A lone arginine supplies the only positive charge in this site on a dioxygenase from Pseudomonadota, a surface otherwise rich in hydrophobic and small side chains. The binder is a nanobody. All structures and outcomes here are computed, and none comes from a binding experiment.

Target sequence: MADLVLVLPSGRELELPYLGEPPHGDSFHSLTIDGAPLPGYLWGSHFVSTADSRYLAGDWMAEKFERKTIVIDISARRYLVLPKRVPGIRFHGLTLLGDGQRQIEGFEIEDSQGWMAF

Starting nanobody: QVQLQESGGGLVQAGGSLRLSCAASGNSVRDLFVGWYRQAPGKERELVASISTVGKINYADSVKGRFTISRDNAKNTVYLQMNSLKPEDTAVYYCAANLADEVILKILGKLYFNYWGQGTQVTVSS

Folding the sequences together gives this model.
């Protein structure tokens, strides 16, 4: 129940202020990049990043809705929210894989996807 | 699975030097975020030095200018060169690491690494 600092592979640090914890749930945190707040909340403590520290993924929640998986493009301050939560995420290059998924089954990050700015 | 093995500890006189080795297996050391910790008797484990996957280095204030962390990709090993050793450097030294895509959590100033070696003893006599 404390603020998190995410230490990315590059050594860059992102501060995640603690916002709260629902009954029987993980804590949730906010994120601001270069003064711009990410909409919604980062949930729990399991985050993965691409080796260049450009993309960050983890559990995310809108104000009062179910958890989903978010992919954040840190350098461009844009994000994607996947249609449903992907458990056990890992990055292999630009492909986000869930637990038990092979690379061809993963979510590949592409510029043409429906990125949202923030 | 990443496995880490420390070596190079021992007994040394104050003012002396030692080089610790952290040999990695199961993953290339170039793709690991690696930290060296130490734990003196009756004290909490403390981070001494770290090196990121892109080579960014940090040191604890107590060892700056005396200790040097480095990575040798050919030998798949991270080193901690310890110079000008003092009796207060006496501790068990641990190597710790995270995978390239694993974000390291820092909570209340403490880093939380996923993989740990078994430790190597360093004893500095006065």
């Amino acid at each position: 129940m404390a603020d998190l600092v995410l230490v990315l592979p590059s050594g860059r640090e992102l501060e995640l202020p603690y916002l709260g914890e629902p009954p029987h749930g993980d804590s949730f945190h906010s994120l601001t990049i270069d003064g711009a707040p990410l909409p919604g909340y980062l949930w729990g403590s399991h985050f993965v990043s691409t080796a260049d520290s450009r993309y960050l993924a983890g559990d995310w929640m809108a104000e009062k809705f179910e958890r989903k998986t978010i992919v954040i493009d840190i350098s461009a301050r844009r994000y994607l929210v996947l249609p449903k939560r992907v458990p056990g995420i890992r990055f292999h290059g630009l492909t986000l894989l869930g637990d038990g998924q092979r690379q061809i089954e993963g979510f590949e990050i592409e510029d043409s996807q429906g990125w949202m700015a923030f | 699975q990443v496995q880490l093995q420390e070596s190079g500890g021992g007994l040394v006189q104050a003012g002396g030097s030692l080089r610790l080795s952290c040999a990695a297996s199961g993953n290339s050391v170039r793709d690991l975020f690696v930290g060296w910790y130490r734990q003196a008797p009756g004290k909490e484990r403390e981070l001494v030095a770290s090196i990121s996957t892109v080579g960014k280095i940090n040191y604890a204030d107590s060892v700056k200018g005396r200790f040097t962390i480095s990575r040798d990709n050919a030998k798949n090993t991270v080193y901690l060169q310890m110079n000008s050793l003092k009796p207060e450097d006496t501790a068990v030294y641990y190597c710790a690491a995270n995978l390239a895509d694993e974000v390291i959590l820092k909570i209340l100033g403490k880093l939380y690494f996923n993989y740990w070696g078994q430790g190597t003893q360093v004893t500095v006599s006065s």

Numbering runs sequentially along each chain, without an antibody scheme. The nanobody's CDR3 pairs backbones with the target strand at V5 and V7 and reaches the arginine, R90. CDR1 touches the same strand, and CDR2 meets the target's P9–G11 turn. Mutations are always in the nanobody, and each trial is compared with the working design, the best so far.

Trial 1 combines T53→V, V103→L and I107→D. T53 hydrogen-bonds to target P9, V103 sits among target L6, L8, F47 and V48, and I107 rests on target L4. The set is predicted to be strongly damaging. No reliable binding geometry emerges. Crowding at 103 or a charge beside L4 could be responsible, but neither is isolated.

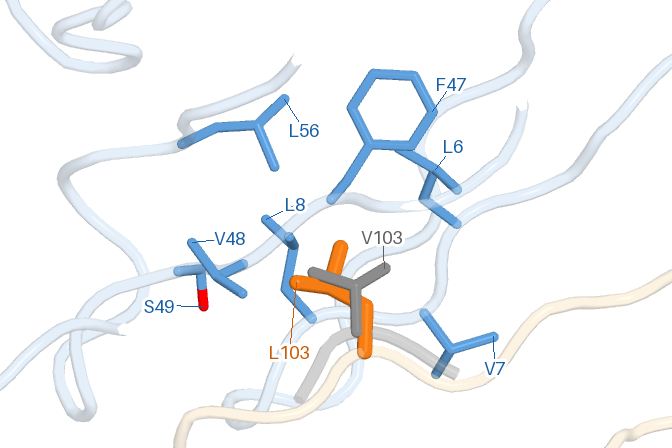
V103→L near target L6, L8, F47 and V48, with the old side chain gray, the new one orange and target residues blue. Each close-up shows one of several predicted models, with close polar atoms joined by dashes; the text counts only contacts that most of the models share.

Trial 2 makes V103→I alone, in that hydrophobic pocket, where valine also pairs backbones with target F47. The prediction is that it is damaging. Isoleucine reaches target L56 but loses the backbone bond, while nanobody D101 and L105 lose packing on target R90 and S45. The extra carbon probably displaces the loop.

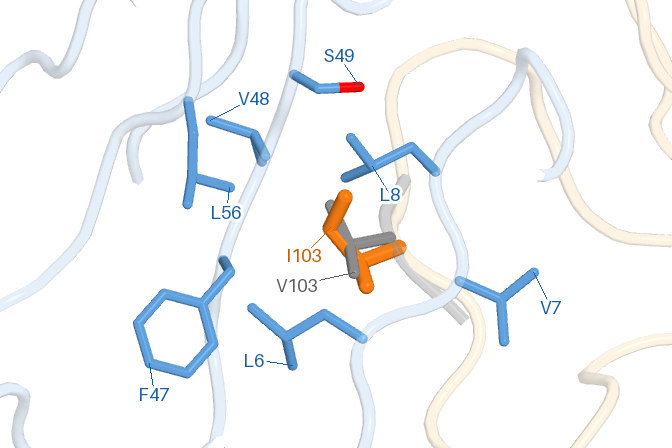
V103→I among target L6, L8, F47, V48 and L56.

Trial 3 brings D101→N, K106→R and I107→R. D101 forms a salt bridge with target R90 and hydrogen-bonds to the S49 and F91 backbones. K106 lies over target V5 and V7 and bridges to E13, and I107 covers L4. Together the mutations are predicted to be very damaging, and the complex becomes uncertain. Neutralizing the aspartate or charging a hydrophobic contact might each contribute.

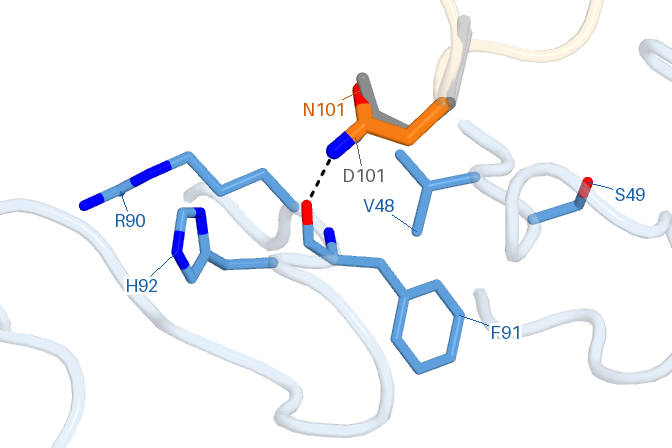
D101→N beside target S49, R90 and F91.

Trial 4 tests K106→R by itself, replacing the lysine that touches target V5, V7 and E13. It is predicted to be tolerated, with essentially no change, and is not kept. Arginine preserves the V5 contacts and the salt bridge but leaves V7. This suggests that trial 3's loss involves its other mutations.

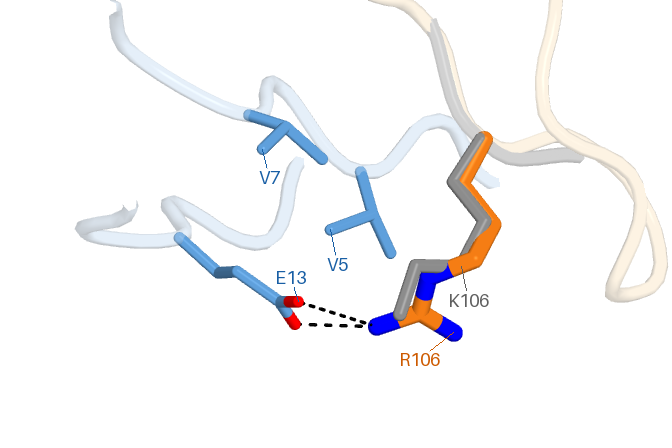
K106→R with target V5, V7 and E13.

Trial 5 introduces L99→G, I104→E and L105→S. L99 grazes target R90, I104 pairs backbones with V7, and L105 leans on S45. The predicted effect is severely damaging. The nanobody finds no dependable placement, perhaps because removing so much hydrophobic bulk unsettles CDR3.

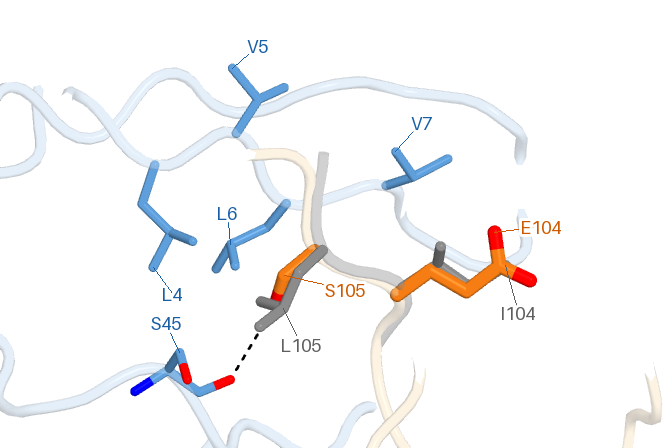
I104→E and L105→S near target L4–V7 and S45.

Trial 6 applies L99→N, E102→W and K106→I. L99 and E102 only brush target R90 and F47, respectively, while K106 engages V5, V7 and E13. This combination is predicted to be highly damaging. With no trustworthy model of the complex, the cause cannot be assigned.

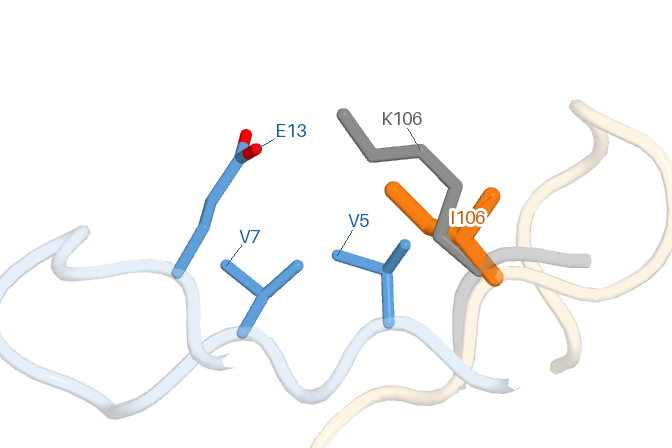
K106→I near target V5, V7 and E13.

Trial 7 makes K106→G, removing the side chain that packs on target V5 and V7 and pairs with E13. The mutation is predicted to be advantageous and enters the working design. The backbone bond to V5 survives. Nanobody F33 gains target G11 and nanobody S52 engages S10, although D101's packing on R90 and V103's bond to F47 disappear. Glycine may let the nanobody settle toward the turn, and the E13 salt bridge appears dispensable.

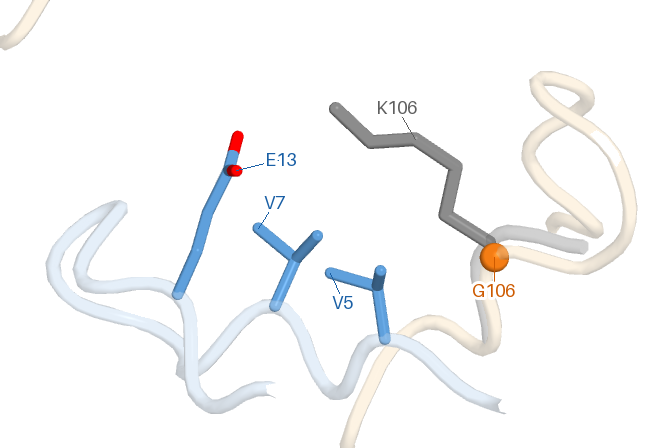
K106→G beside target V5, V7 and E13.

Trial 8 joins S52→A, D101→N and G106→N. S52 packs on and hydrogen-bonds to target S10, D101 bonds to the S49 and F91 backbones, and G106 pairs with V5. Prediction marks the set as strongly damaging. No credible arrangement remains. The lost hydroxyl, the lost charge and the added bulk are all possible causes.

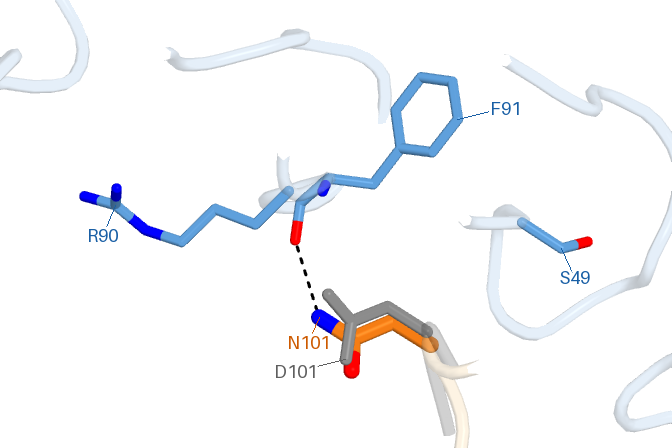
D101→N near target S49, R90 and F91.

Trial 9 combines R30→S, T53→V and L99→R. R30 and L99 have no stable contact here, while T53 packs on and hydrogen-bonds to target P9. The trio is predicted to be advantageous, and all three are carried forward. V53 keeps the packing and backbone pairing, and S30 stays clear of the target. R99 lands near the like-charged target R90, and nanobody K56 loses a bond to G11. Valine may suit the nonpolar proline ring, but the contacts do not explain the gain or single out a mutation.

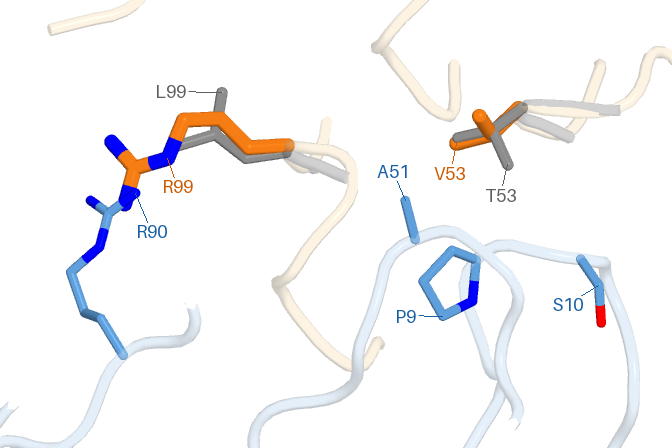
T53→V and L99→R with target P9, S10, A51 and R90.

Trial 10 makes E102→Q, at a glutamate that only skims target P9. The mutation is predicted to be severely damaging. Glutamine skims P9 too, but nanobody D101 loses its bond to target F91, and R99 moves away from R90. The negative charge may help hold the loop in place near these arginines.

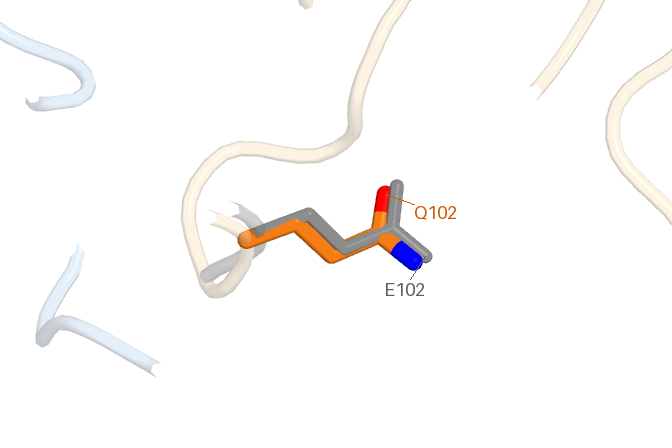
Close-up of E102→Q, with no target residue near enough to draw.

Trial 11 tries I107→T, where isoleucine packs against target L4. The predicted result is strongly damaging, and the binding geometry is no longer reliable. Threonine keeps the branching but is smaller and polar. Together with the aspartate and arginine in earlier combinations, this suggests that L4 needs hydrophobic cover.

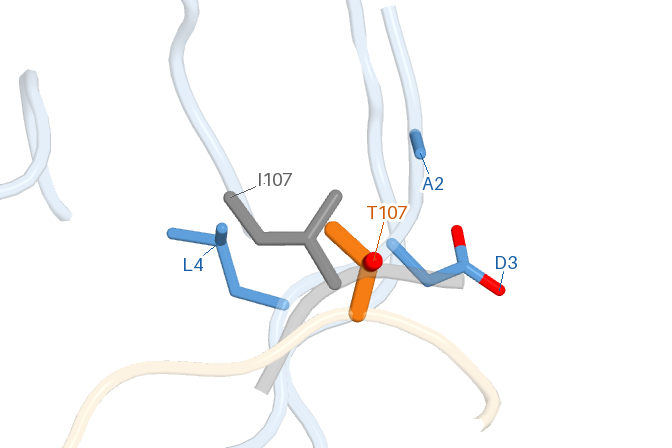
I107→T beside target A2, D3 and L4.

Trial 12 adds a hydroxyl with F33→Y, on a ring that lies against target V7 and P9. This is predicted to be damaging. Tyrosine keeps both contacts, so they do not explain the decline, though a hydroxyl without a partner may be costly here.

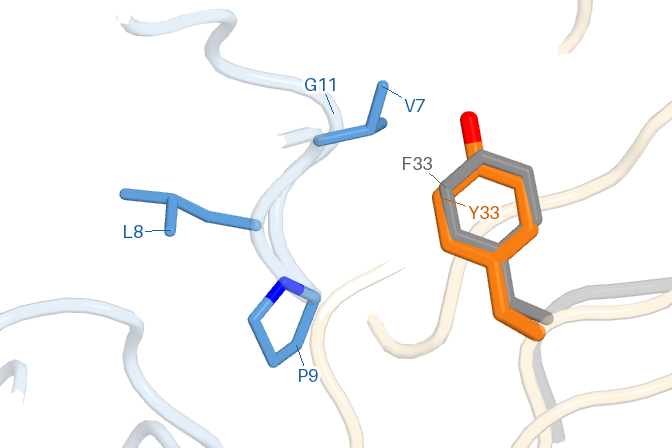
F33→Y against target V7, L8, P9 and G11.

Trial 13 makes L108→D, at a leucine with no lasting target contact. The mutation is predicted to be advantageous and joins the working design. Aspartate makes only glancing contact with target A2, too little to account for the gain. A charged residue may simply suit an exposed position better.

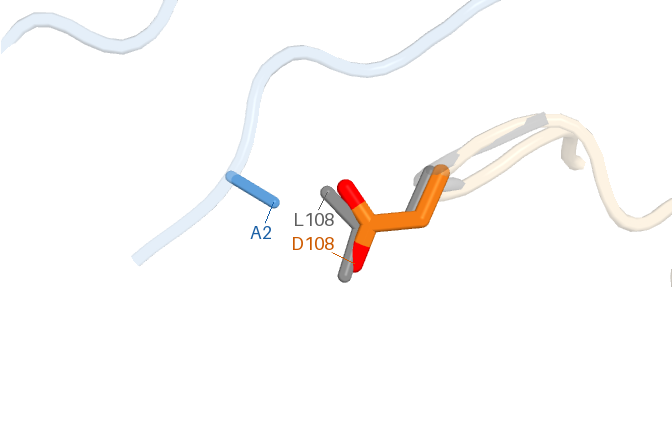
L108→D near target A2.

Trial 14 groups F33→W, D108→S and L111→G. F33 rests on target V7, P9 and G11, while D108 and L111 lightly touch A2 and V7, respectively. The group is predicted to be very damaging. The complex is left unresolved. Tryptophan may be too large, in keeping with tyrosine's result, but the other mutations could matter as much.

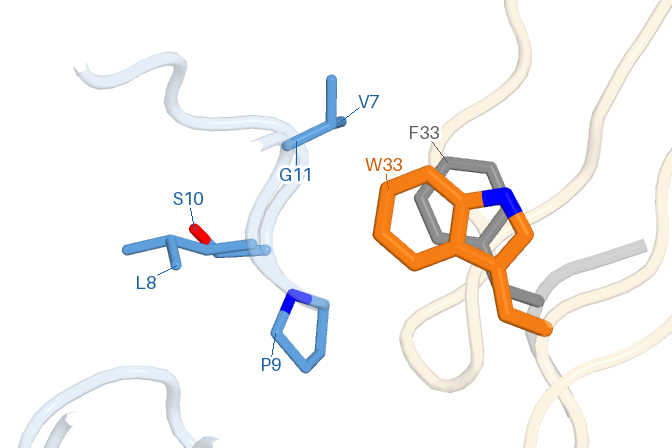
F33→W beside target V7–G11.

Trial 15 makes R99→L, D101→N and D108→L. R99 lies near target R90, D101 bridges to R90 and contacts S49 and F91, and D108 grazes A2. The prediction is again heavily damaging. N101 keeps only the bond to F91, and L99 has no steady partner. L108 packs on A2, and nanobody K56 on G11. Losing the aspartate's network is a plausible cause, although the set also reverses two earlier mutations.

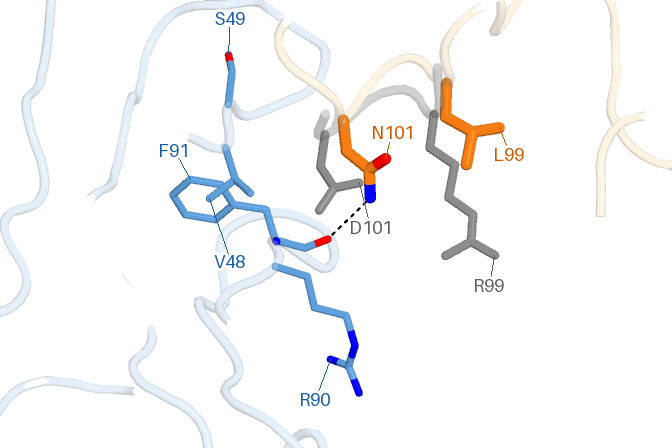
R99→L and D101→N with target V48, S49, R90 and F91.

Trial 16 tests V103→T in the pocket of target L6, L8, F47 and V48. It is predicted to be strongly damaging. Threonine hydrogen-bonds to the F47 backbone but lets go of both leucines, and nanobody D101 loses its S49 bond and F91 packing. Read alongside isoleucine, this implies a pocket sensitive to both polarity and size.

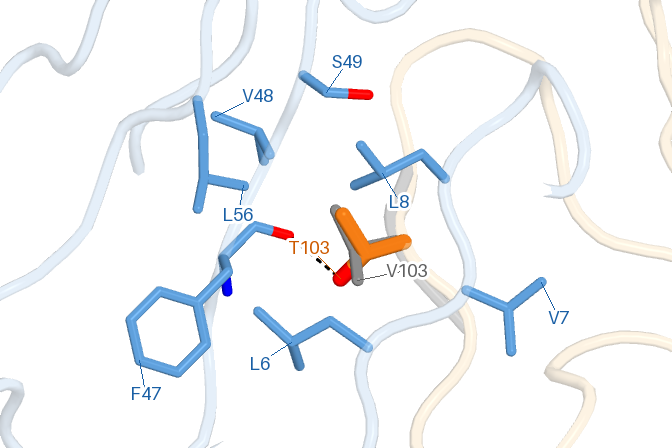
V103→T among target L6, L8, F47 and V48.

Trial 17 makes V53→W, replacing the valine that packs on and pairs backbones with target P9. Its predicted effect is severely damaging. Tryptophan holds no stable contact, nanobody F33 leaves target V7 and P9, and S52 loses its bond to S10. CDR3 gains contacts with target V7, H46 and R90, but these do not compensate. The large ring probably forces the nanobody off the turn.

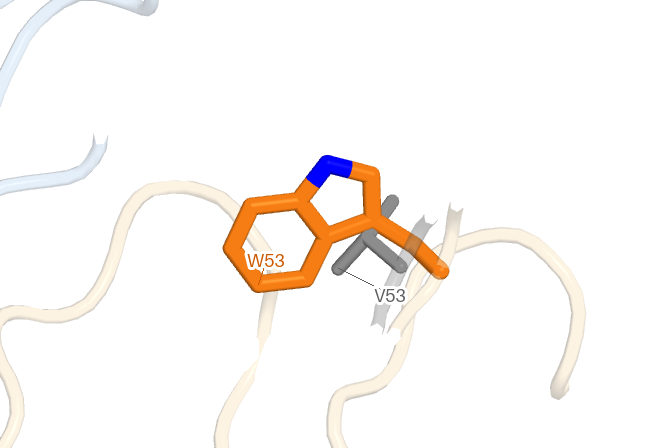
V53→W, with the old binder overlaid on the new pose and no target residue near enough to draw.

The best design overall comes from trial 13 and carries R30→S, T53→V, L99→R, K106→G and L108→D. Its predicted binding is far better than the starting nanobody's, and its interface is modelled with confidence.

Final nanobody: QVQLQESGGGLVQAGGSLRLSCAASGNSVSDLFVGWYRQAPGKERELVASISVVGKINYADSVKGRFTISRDNAKNTVYLQMNSLKPEDTAVYYCAANRADEVILGIDGKLYFNYWGQGTQVTVSS

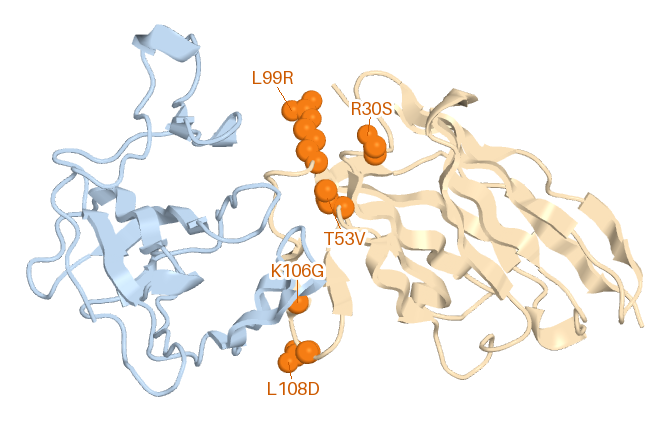
The whole final complex, with the target pale blue, the nanobody pale orange and side chains that differ from the start as orange spheres.

The predictions favor a CDR3 that pairs backbones with target V5 and V7 through positions 106 and 104, with glycine preferred over lysine at 106. They favor valine at 103 for the L6, L8, F47 and V48 pocket, and hydrophobic isoleucine at 107 over L4. Near target R90 they favor acidic residues at 101 and 102, both of which form salt bridges with it in the final model. D101 also ties into the S49 and F91 backbones, though it is never mutated alone.

At the target's P9–G11 turn, the predictions favor phenylalanine at 33 and a compact residue at 53, with serine 52 bonding to S10. At the peripheral position 108, aspartate does better than leucine. The changes to avoid are extra bulk at 33, 53 or 103, polar side chains at 103 or 107, and loss of the negative charge beside R90.